The target was a DUF736 domain-containing protein.

Target sequence: MAAIGIVSGTIDKGFVGQIRTLSIRAAIEIRANRSKSADVQPDYRIWSDDVEIGAGWIRFSETSGKRYVSLNFAAPEFGPRRIYANLGRAAGQDRDDVFAILWNPVD

Starting minibinder: SPLTIEEFNEIANAAFDELAEVLKNASGAKRQKFHAAFMAVDVKFYVAVLNGDEVDAKKFEGGLQEVIEEARND

Nothing was measured experimentally; all structures and binding effects were computational predictions.

Engineered into the starting binder, the F8Y mutation tightened predicted binding. Phe8, in the binder's first helix, had only grazed target Arg20, whereas tyrosine formed a hydrogen bond to it. The added hydroxyl probably gave the ring a way to engage this charged side chain. This design became the template, the best binder so far and the basis for further mutations.

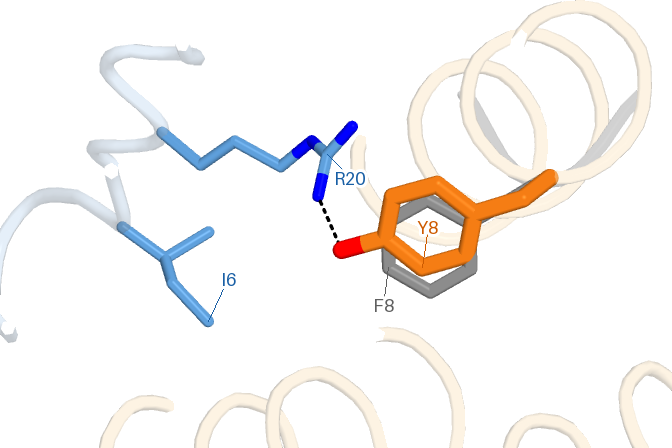
F8Y beside target Ile6 and Arg20, with the old side chain gray, the new one orange and target residues blue. Dashes in these pictures mark polar contacts in a single prediction; the discussion ignores those that don't recur across predictions.

A design carrying N9Q, H35Q and L50K was predicted to underperform the template and was set aside. Binder positions 8, 9 and 35 all lost hydrogen bonds to target Arg20. In the second helix, Lys50 gained a hydrogen bond to target Ser8 but lacked leucine's backbone bond to target Arg95. The thinner network around Arg20 was a plausible cause, though no mutation was tested alone.

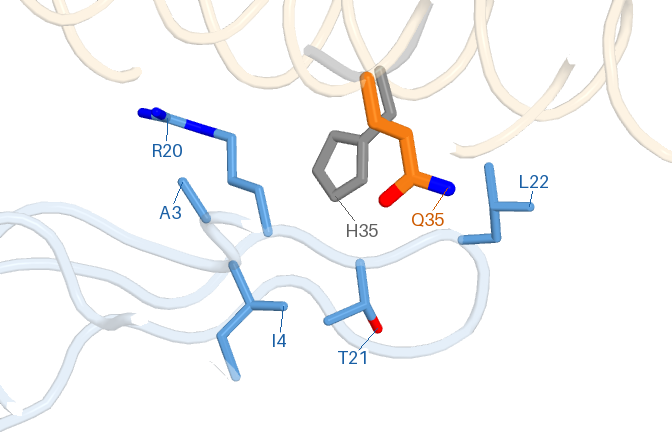
H35Q with target Ala3, Ile4, Arg20, Thr21 and Leu22.

Following N13D and Y46F, the target was expected to be bound less well than by the template. Binder Asp13 turned a hydrogen bond with target Arg20 into a salt bridge. Binder Phe46 still lay against target Ile6, Ser8 and Val98 but had no hydroxyl to bond with Ser8, a loss that may have outweighed the new charge pair.

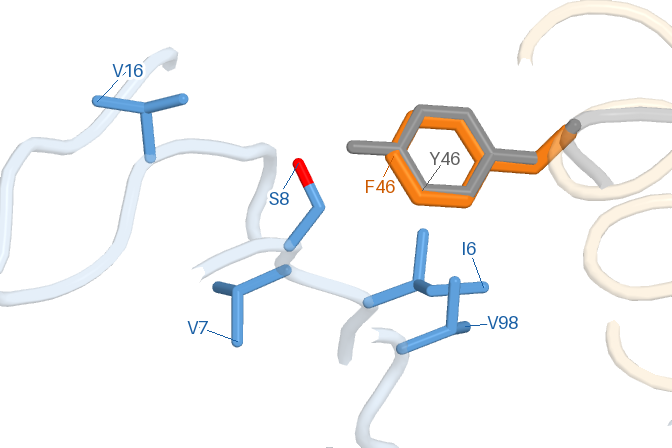
Y46F with target Ile6, Val7, Ser8 and Val98.

Introduced together, V43K, Y46S and V47F greatly loosened predicted binding. No reliable pose emerged, so the new contacts were unknown. The original second-helix residues had covered target Ile6 and Val98, and a charge, a lost ring and added bulk could each have suited that nonpolar patch poorly.

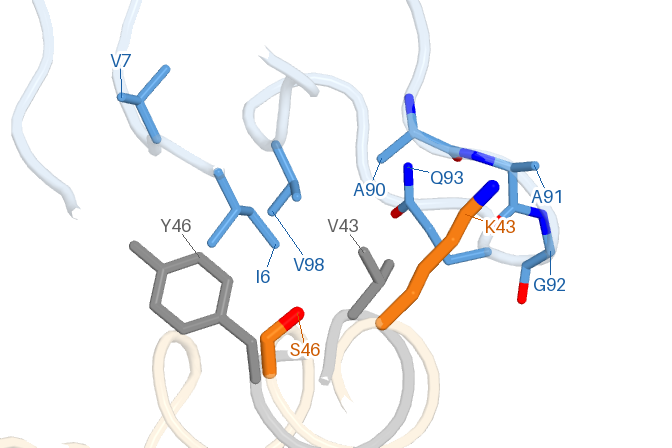
Y46S and V43K laid onto the template's pose, near target Ile6, Ala90, Gln93 and Val98.

The binder carrying V43L roughly matched the template in predicted binding and was not kept. The longer side chain stayed against target Ile6 and reached target Ala90, while binder Ala20 lost contact with target Leu22. Position 43 appeared to have room for a larger aliphatic residue without benefiting from it.

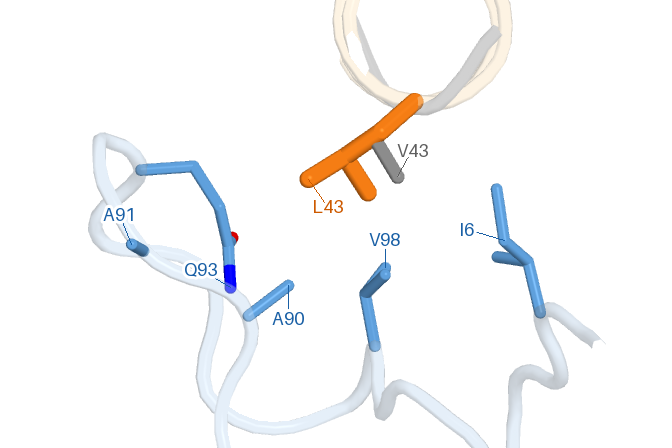
V43L with target Ile6, Ala90, Gln93 and Val98.

After L50R, the modelled binding was weaker than the template's. Binder Arg50 gained a hydrogen bond to target Ser8 and a salt bridge to target Asp97, but put its positive charge beside target Arg95. Binder Ala20 and Val47 also lost packing contacts. Repulsion and poorer packing may have cost more than the polar bonds returned.

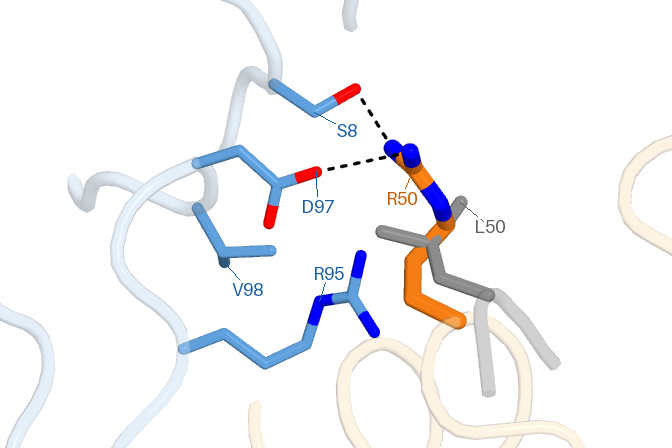
L50R with target Ser8, Arg95, Asp97 and Val98.

Built into the template, Y8R, N13R and Y46L sharply weakened computed binding. Binder positions 8, 9 and 13 lost their hydrogen bonds to target Arg20, and Arg8 brought a like charge close to it. Binder Leu46 scarcely reached target Ile6 and Val98 and made no bond to target Ser8. Both the polar and the nonpolar losses probably contributed.

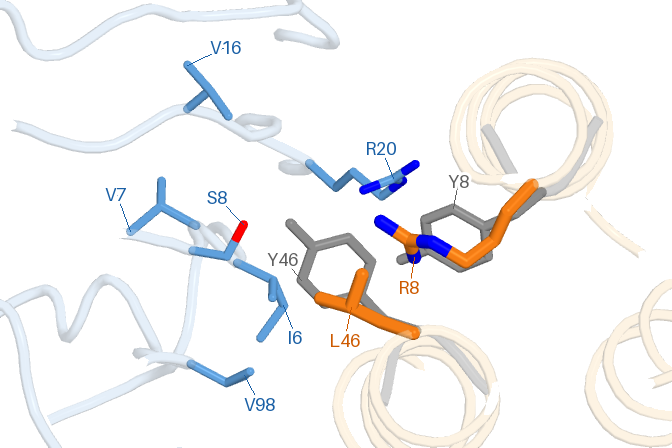
Y46L and Y8R with target Ile6, Ser8, Arg20 and Val98.

A design with Y8F, F16A and H35F far outperformed the template in predicted binding. Binder Phe8 gave up the hydrogen bond to target Arg20. The small Ala16 kept contact with target Arg20 and Arg25 but withdrew from the target loop residues Thr21 and Leu22. Phe35, from the binder's second helix, now rested on that loop, though without histidine's bond to the Arg20 backbone, and binder Leu19 also reached Leu22. The loop may have settled more snugly between the helices, but no single mutation could be credited. This design became the template.

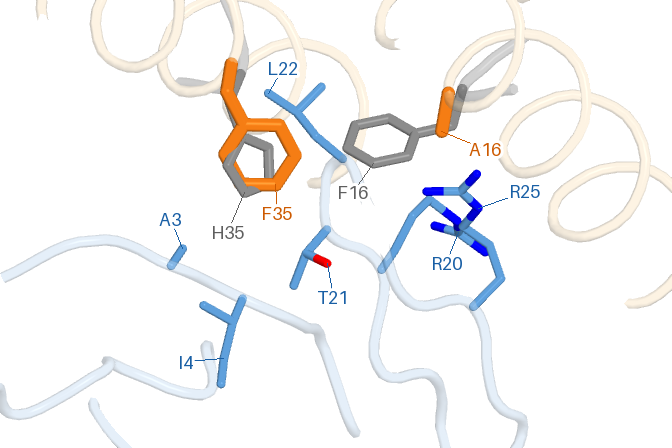
F16A and H35F with target Arg20, Thr21, Leu22 and Arg25.

Following A16M, the target was predicted to be bound about as well as by the template, so Ala16 stayed. Methionine regained contact with target Thr21 and Leu22, while binder Phe35 traded target Arg20 for Ala3. A flexible chain seemed to fit here, redistributing the packing without a net gain.

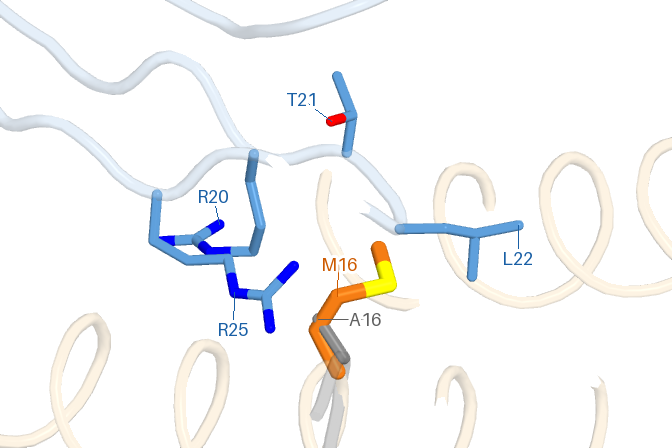
A16M with target Arg20, Thr21, Leu22 and Arg25.

On its own, the N13Q mutation greatly loosened predicted binding. Binder Asn13 had hydrogen-bonded to target Arg20 and leaned on target Arg25. Glutamine offered the same amide on a chain one carbon longer, suggesting that reach mattered, but the complex was too uncertain to show what had changed.

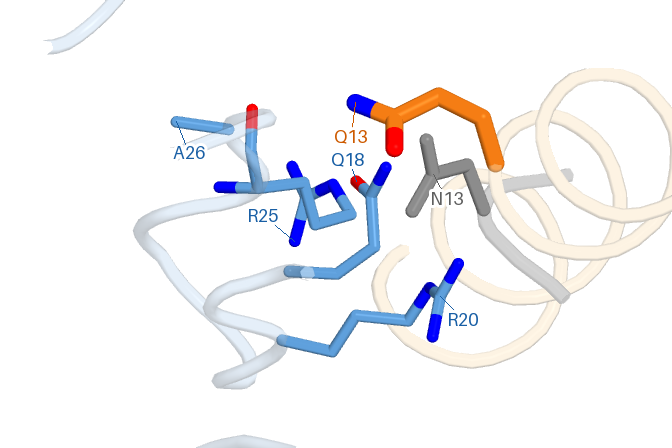
N13Q with target Gln18, Arg20, Arg25 and Ala26.

The binder bearing N13Y, A16W and Y46N fell far short of the template in predicted binding and could not be placed reliably on the target. Large rings on the first helix might have crowded target Arg20 and Arg25, while Asn46 removed the ring that had covered target Ile6 and Val98.

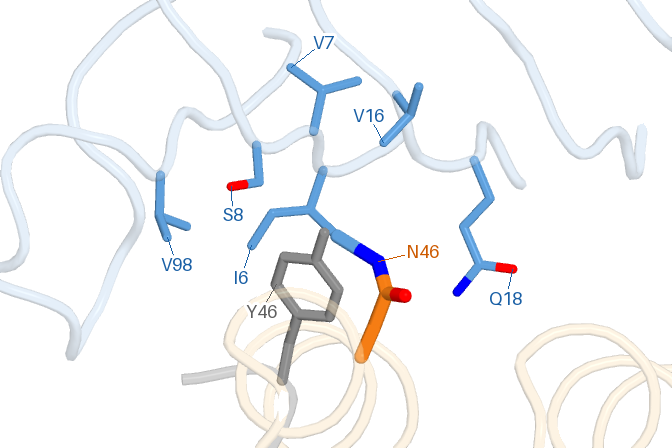
Y46N with target Ile6, Ser8, Val16 and Val98.

With F8Y and R31K, the target was expected to be bound better than by the template. Binder Tyr8 restored the hydrogen bond to target Arg20, and Lys31, in the second helix, lay against target Leu22 as arginine had. Tyrosine was the likelier contributor, since it had helped alone earlier. Both mutations were carried into the new template.

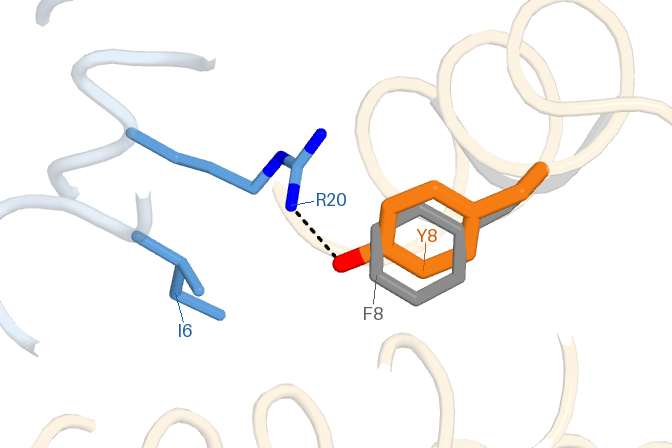
F8Y with target Ile6 and Arg20.

Engineered into this template, V43A, L50H and N51D greatly reduced predicted affinity. Binder Ala43 hardly reached target Ile6 and lost target Ala90, while His50 lay against target Val98 instead of Arg95. Binder Asp51 formed a salt bridge with Arg95, which apparently could not make up for the lost aliphatic packing.

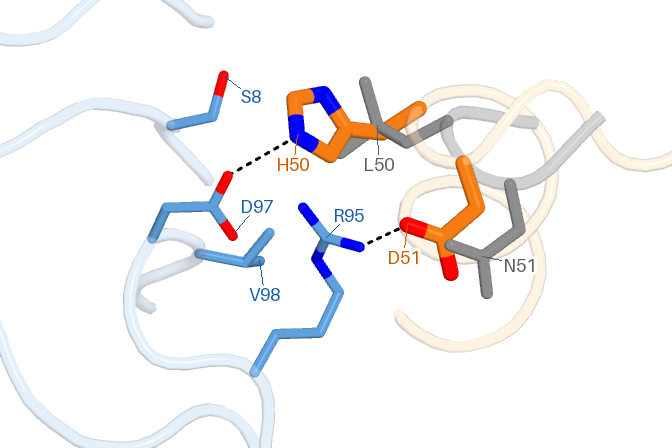
L50H and N51D with target Ser8, Arg95, Asp97 and Val98.

A design carrying F35L and M39I underperformed the template in modelled binding. Binder Leu35 kept target Thr21 but lost Arg20 and Leu22, and binder Ile39 kept target Ala3 but lost Gly5 and Ile6. Both replacements were hydrophobic, so the shortfall probably lay in the shape and reach of these branched side chains.

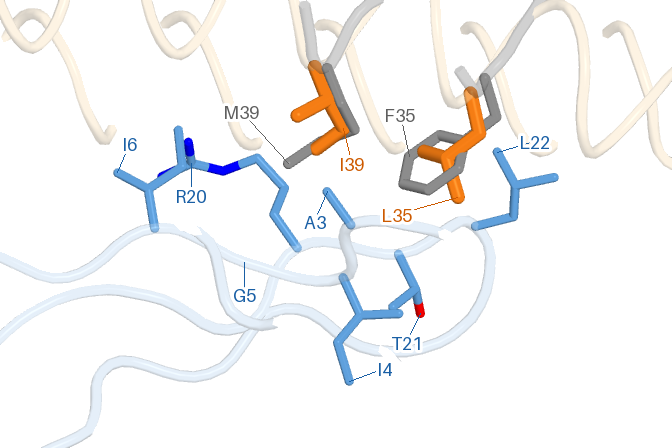
F35L and M39I with target Ala3, Gly5, Ile6, Arg20, Thr21 and Leu22.

Following N13D, A16M and F35H, predicted binding stayed level with the template, which was retained. Binder Asp13 formed a salt bridge with target Arg20, and binder His35 bonded to that residue's backbone. Binder Met16 covered target Thr21 and Leu22, perhaps replacing packing lost with phenylalanine. The tolerance of aspartate here hinted that Y46F had caused the earlier setback with N13D, although the backgrounds differed.

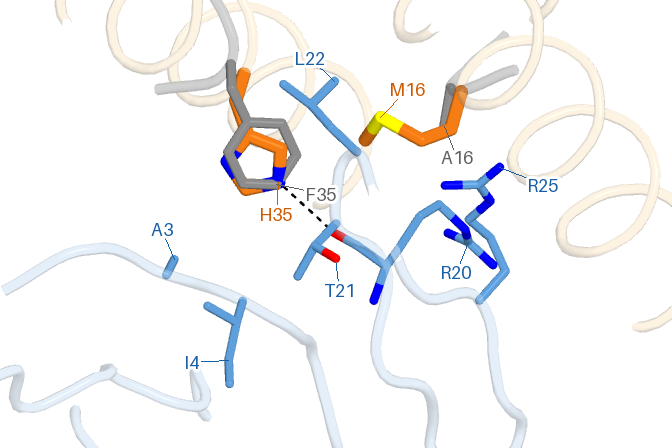
F35H and A16M with target Arg20, Thr21, Leu22 and Arg25.

Placed in the template, Y8F and M39L loosened computed binding by a wide margin. Binder Phe8 lost the hydrogen bond to target Arg20, and Leu39 touched target Ala3 but no longer Gly5 or Ile6. Since Y8F had also appeared in a much improved design, suspicion fell partly on losing methionine, whose unbranched chain seemed better able to lie along the target strand.

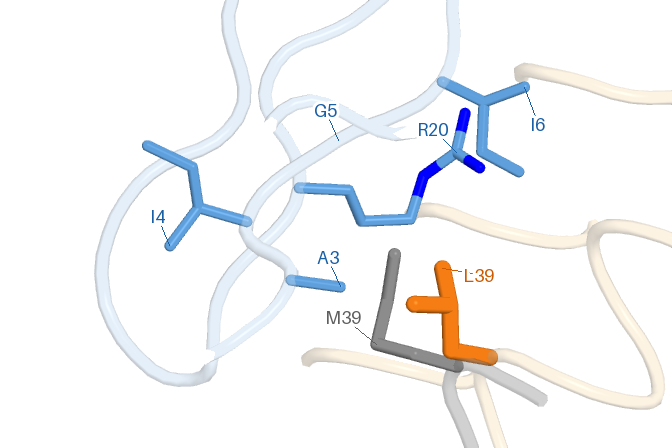
M39L with target Ala3, Ile4, Gly5 and Ile6.

The design with N13H and A16W was predicted to bind far less well than the template. Binder Trp16 gained a hydrogen bond to the backbone of target Thr21, but binder positions 9 and 13 lost theirs to target Arg20. Binder Ala12 and Leu19 also parted from target Arg20 and Leu22, respectively. The bulkier pair may have kept the first helix from seating closely.

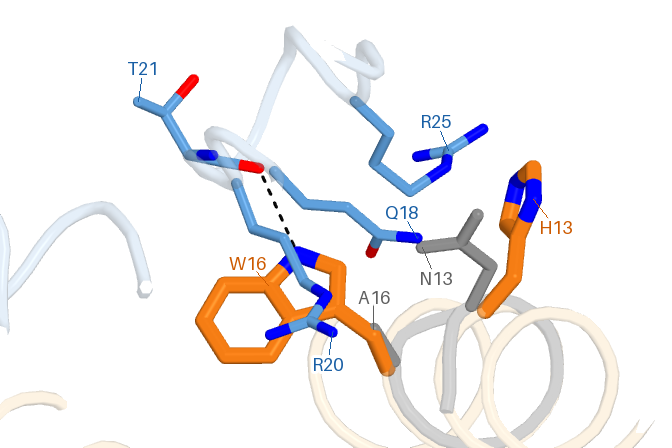
A16W and N13H with target Gln18, Arg20, Thr21 and Arg25.

After N25G, F35H and E66K, the target was expected to be bound about as well as by the template, and none was kept. Binder positions 25, in a loop, and 66, in the third helix, had no lasting target contact before or after. Binder His35 still met target Thr21 and Leu22 and bonded to the backbone of target Arg20, apparently a fair substitute for phenylalanine.

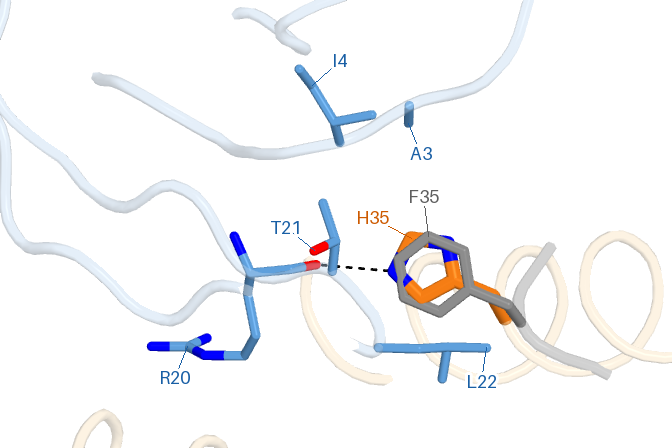
F35H with target Arg20, Thr21 and Leu22.

Engineered into the template, the D17W mutation greatly weakened predicted binding. Asp17, in the binder's first helix, had formed a salt bridge with target Arg25, whereas tryptophan merely rested against it. With no other mutation present, the result suggested that this charge pair mattered and that a large neutral surface could not replace it.

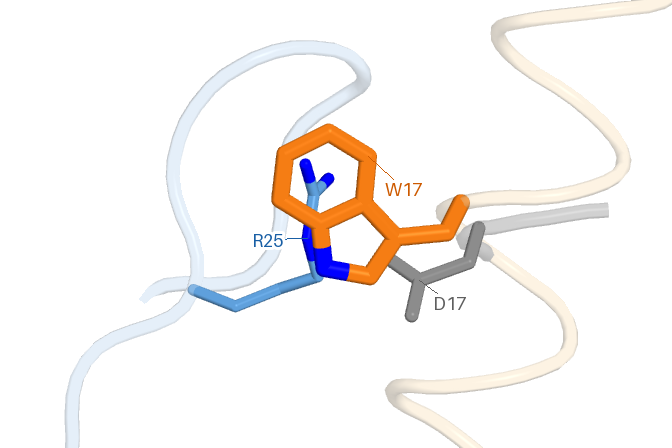
D17W with target Arg25.

The best design overall was the template established by F8Y and R31K. It differed from the start by F8Y, F16A, R31K and H35F and was predicted to bind far better, with a confidently modelled interface.

Final sequence: SPLTIEEYNEIANAAADELAEVLKNASGAKKQKFFAAFMAVDVKFYVAVLNGDEVDAKKFEGGLQEVIEEARND

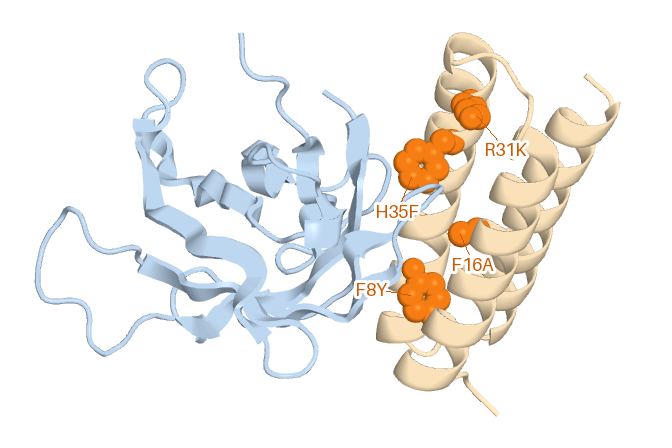
The final complex, with the target pale blue, the binder pale orange and side chains that differ from the start as orange spheres.

Taken together, the predictions favored a binder that surrounded target Arg20 with hydrogen-bonding or acidic partners (Tyr8, Asn9, Asn13 and Asp42) and paired Asp17 with target Arg25. Binder position 13 did best with a short side chain, asparagine or, in one combination, aspartate. Near target Thr21 and Leu22, the preferred designs combined alanine or flexible methionine at binder position 16 with phenylalanine or histidine at 35. Along the second helix, they used Met39 across the target strand from Ala3 to Ile6, valine or leucine at 43, and Tyr46 to cover target Ile6 and Val98 while bonding to Ser8. Binder Val47, Leu50 and Asn51 met the target loop around Arg95.

The predictions disfavored positive charge beside target Arg20 or Arg95, longer residues at binder position 13 and loss of the acid at 17. On evidence from combined mutations only, they also argued against large rings at 16, branched chains at 39 and giving up tyrosine at 46.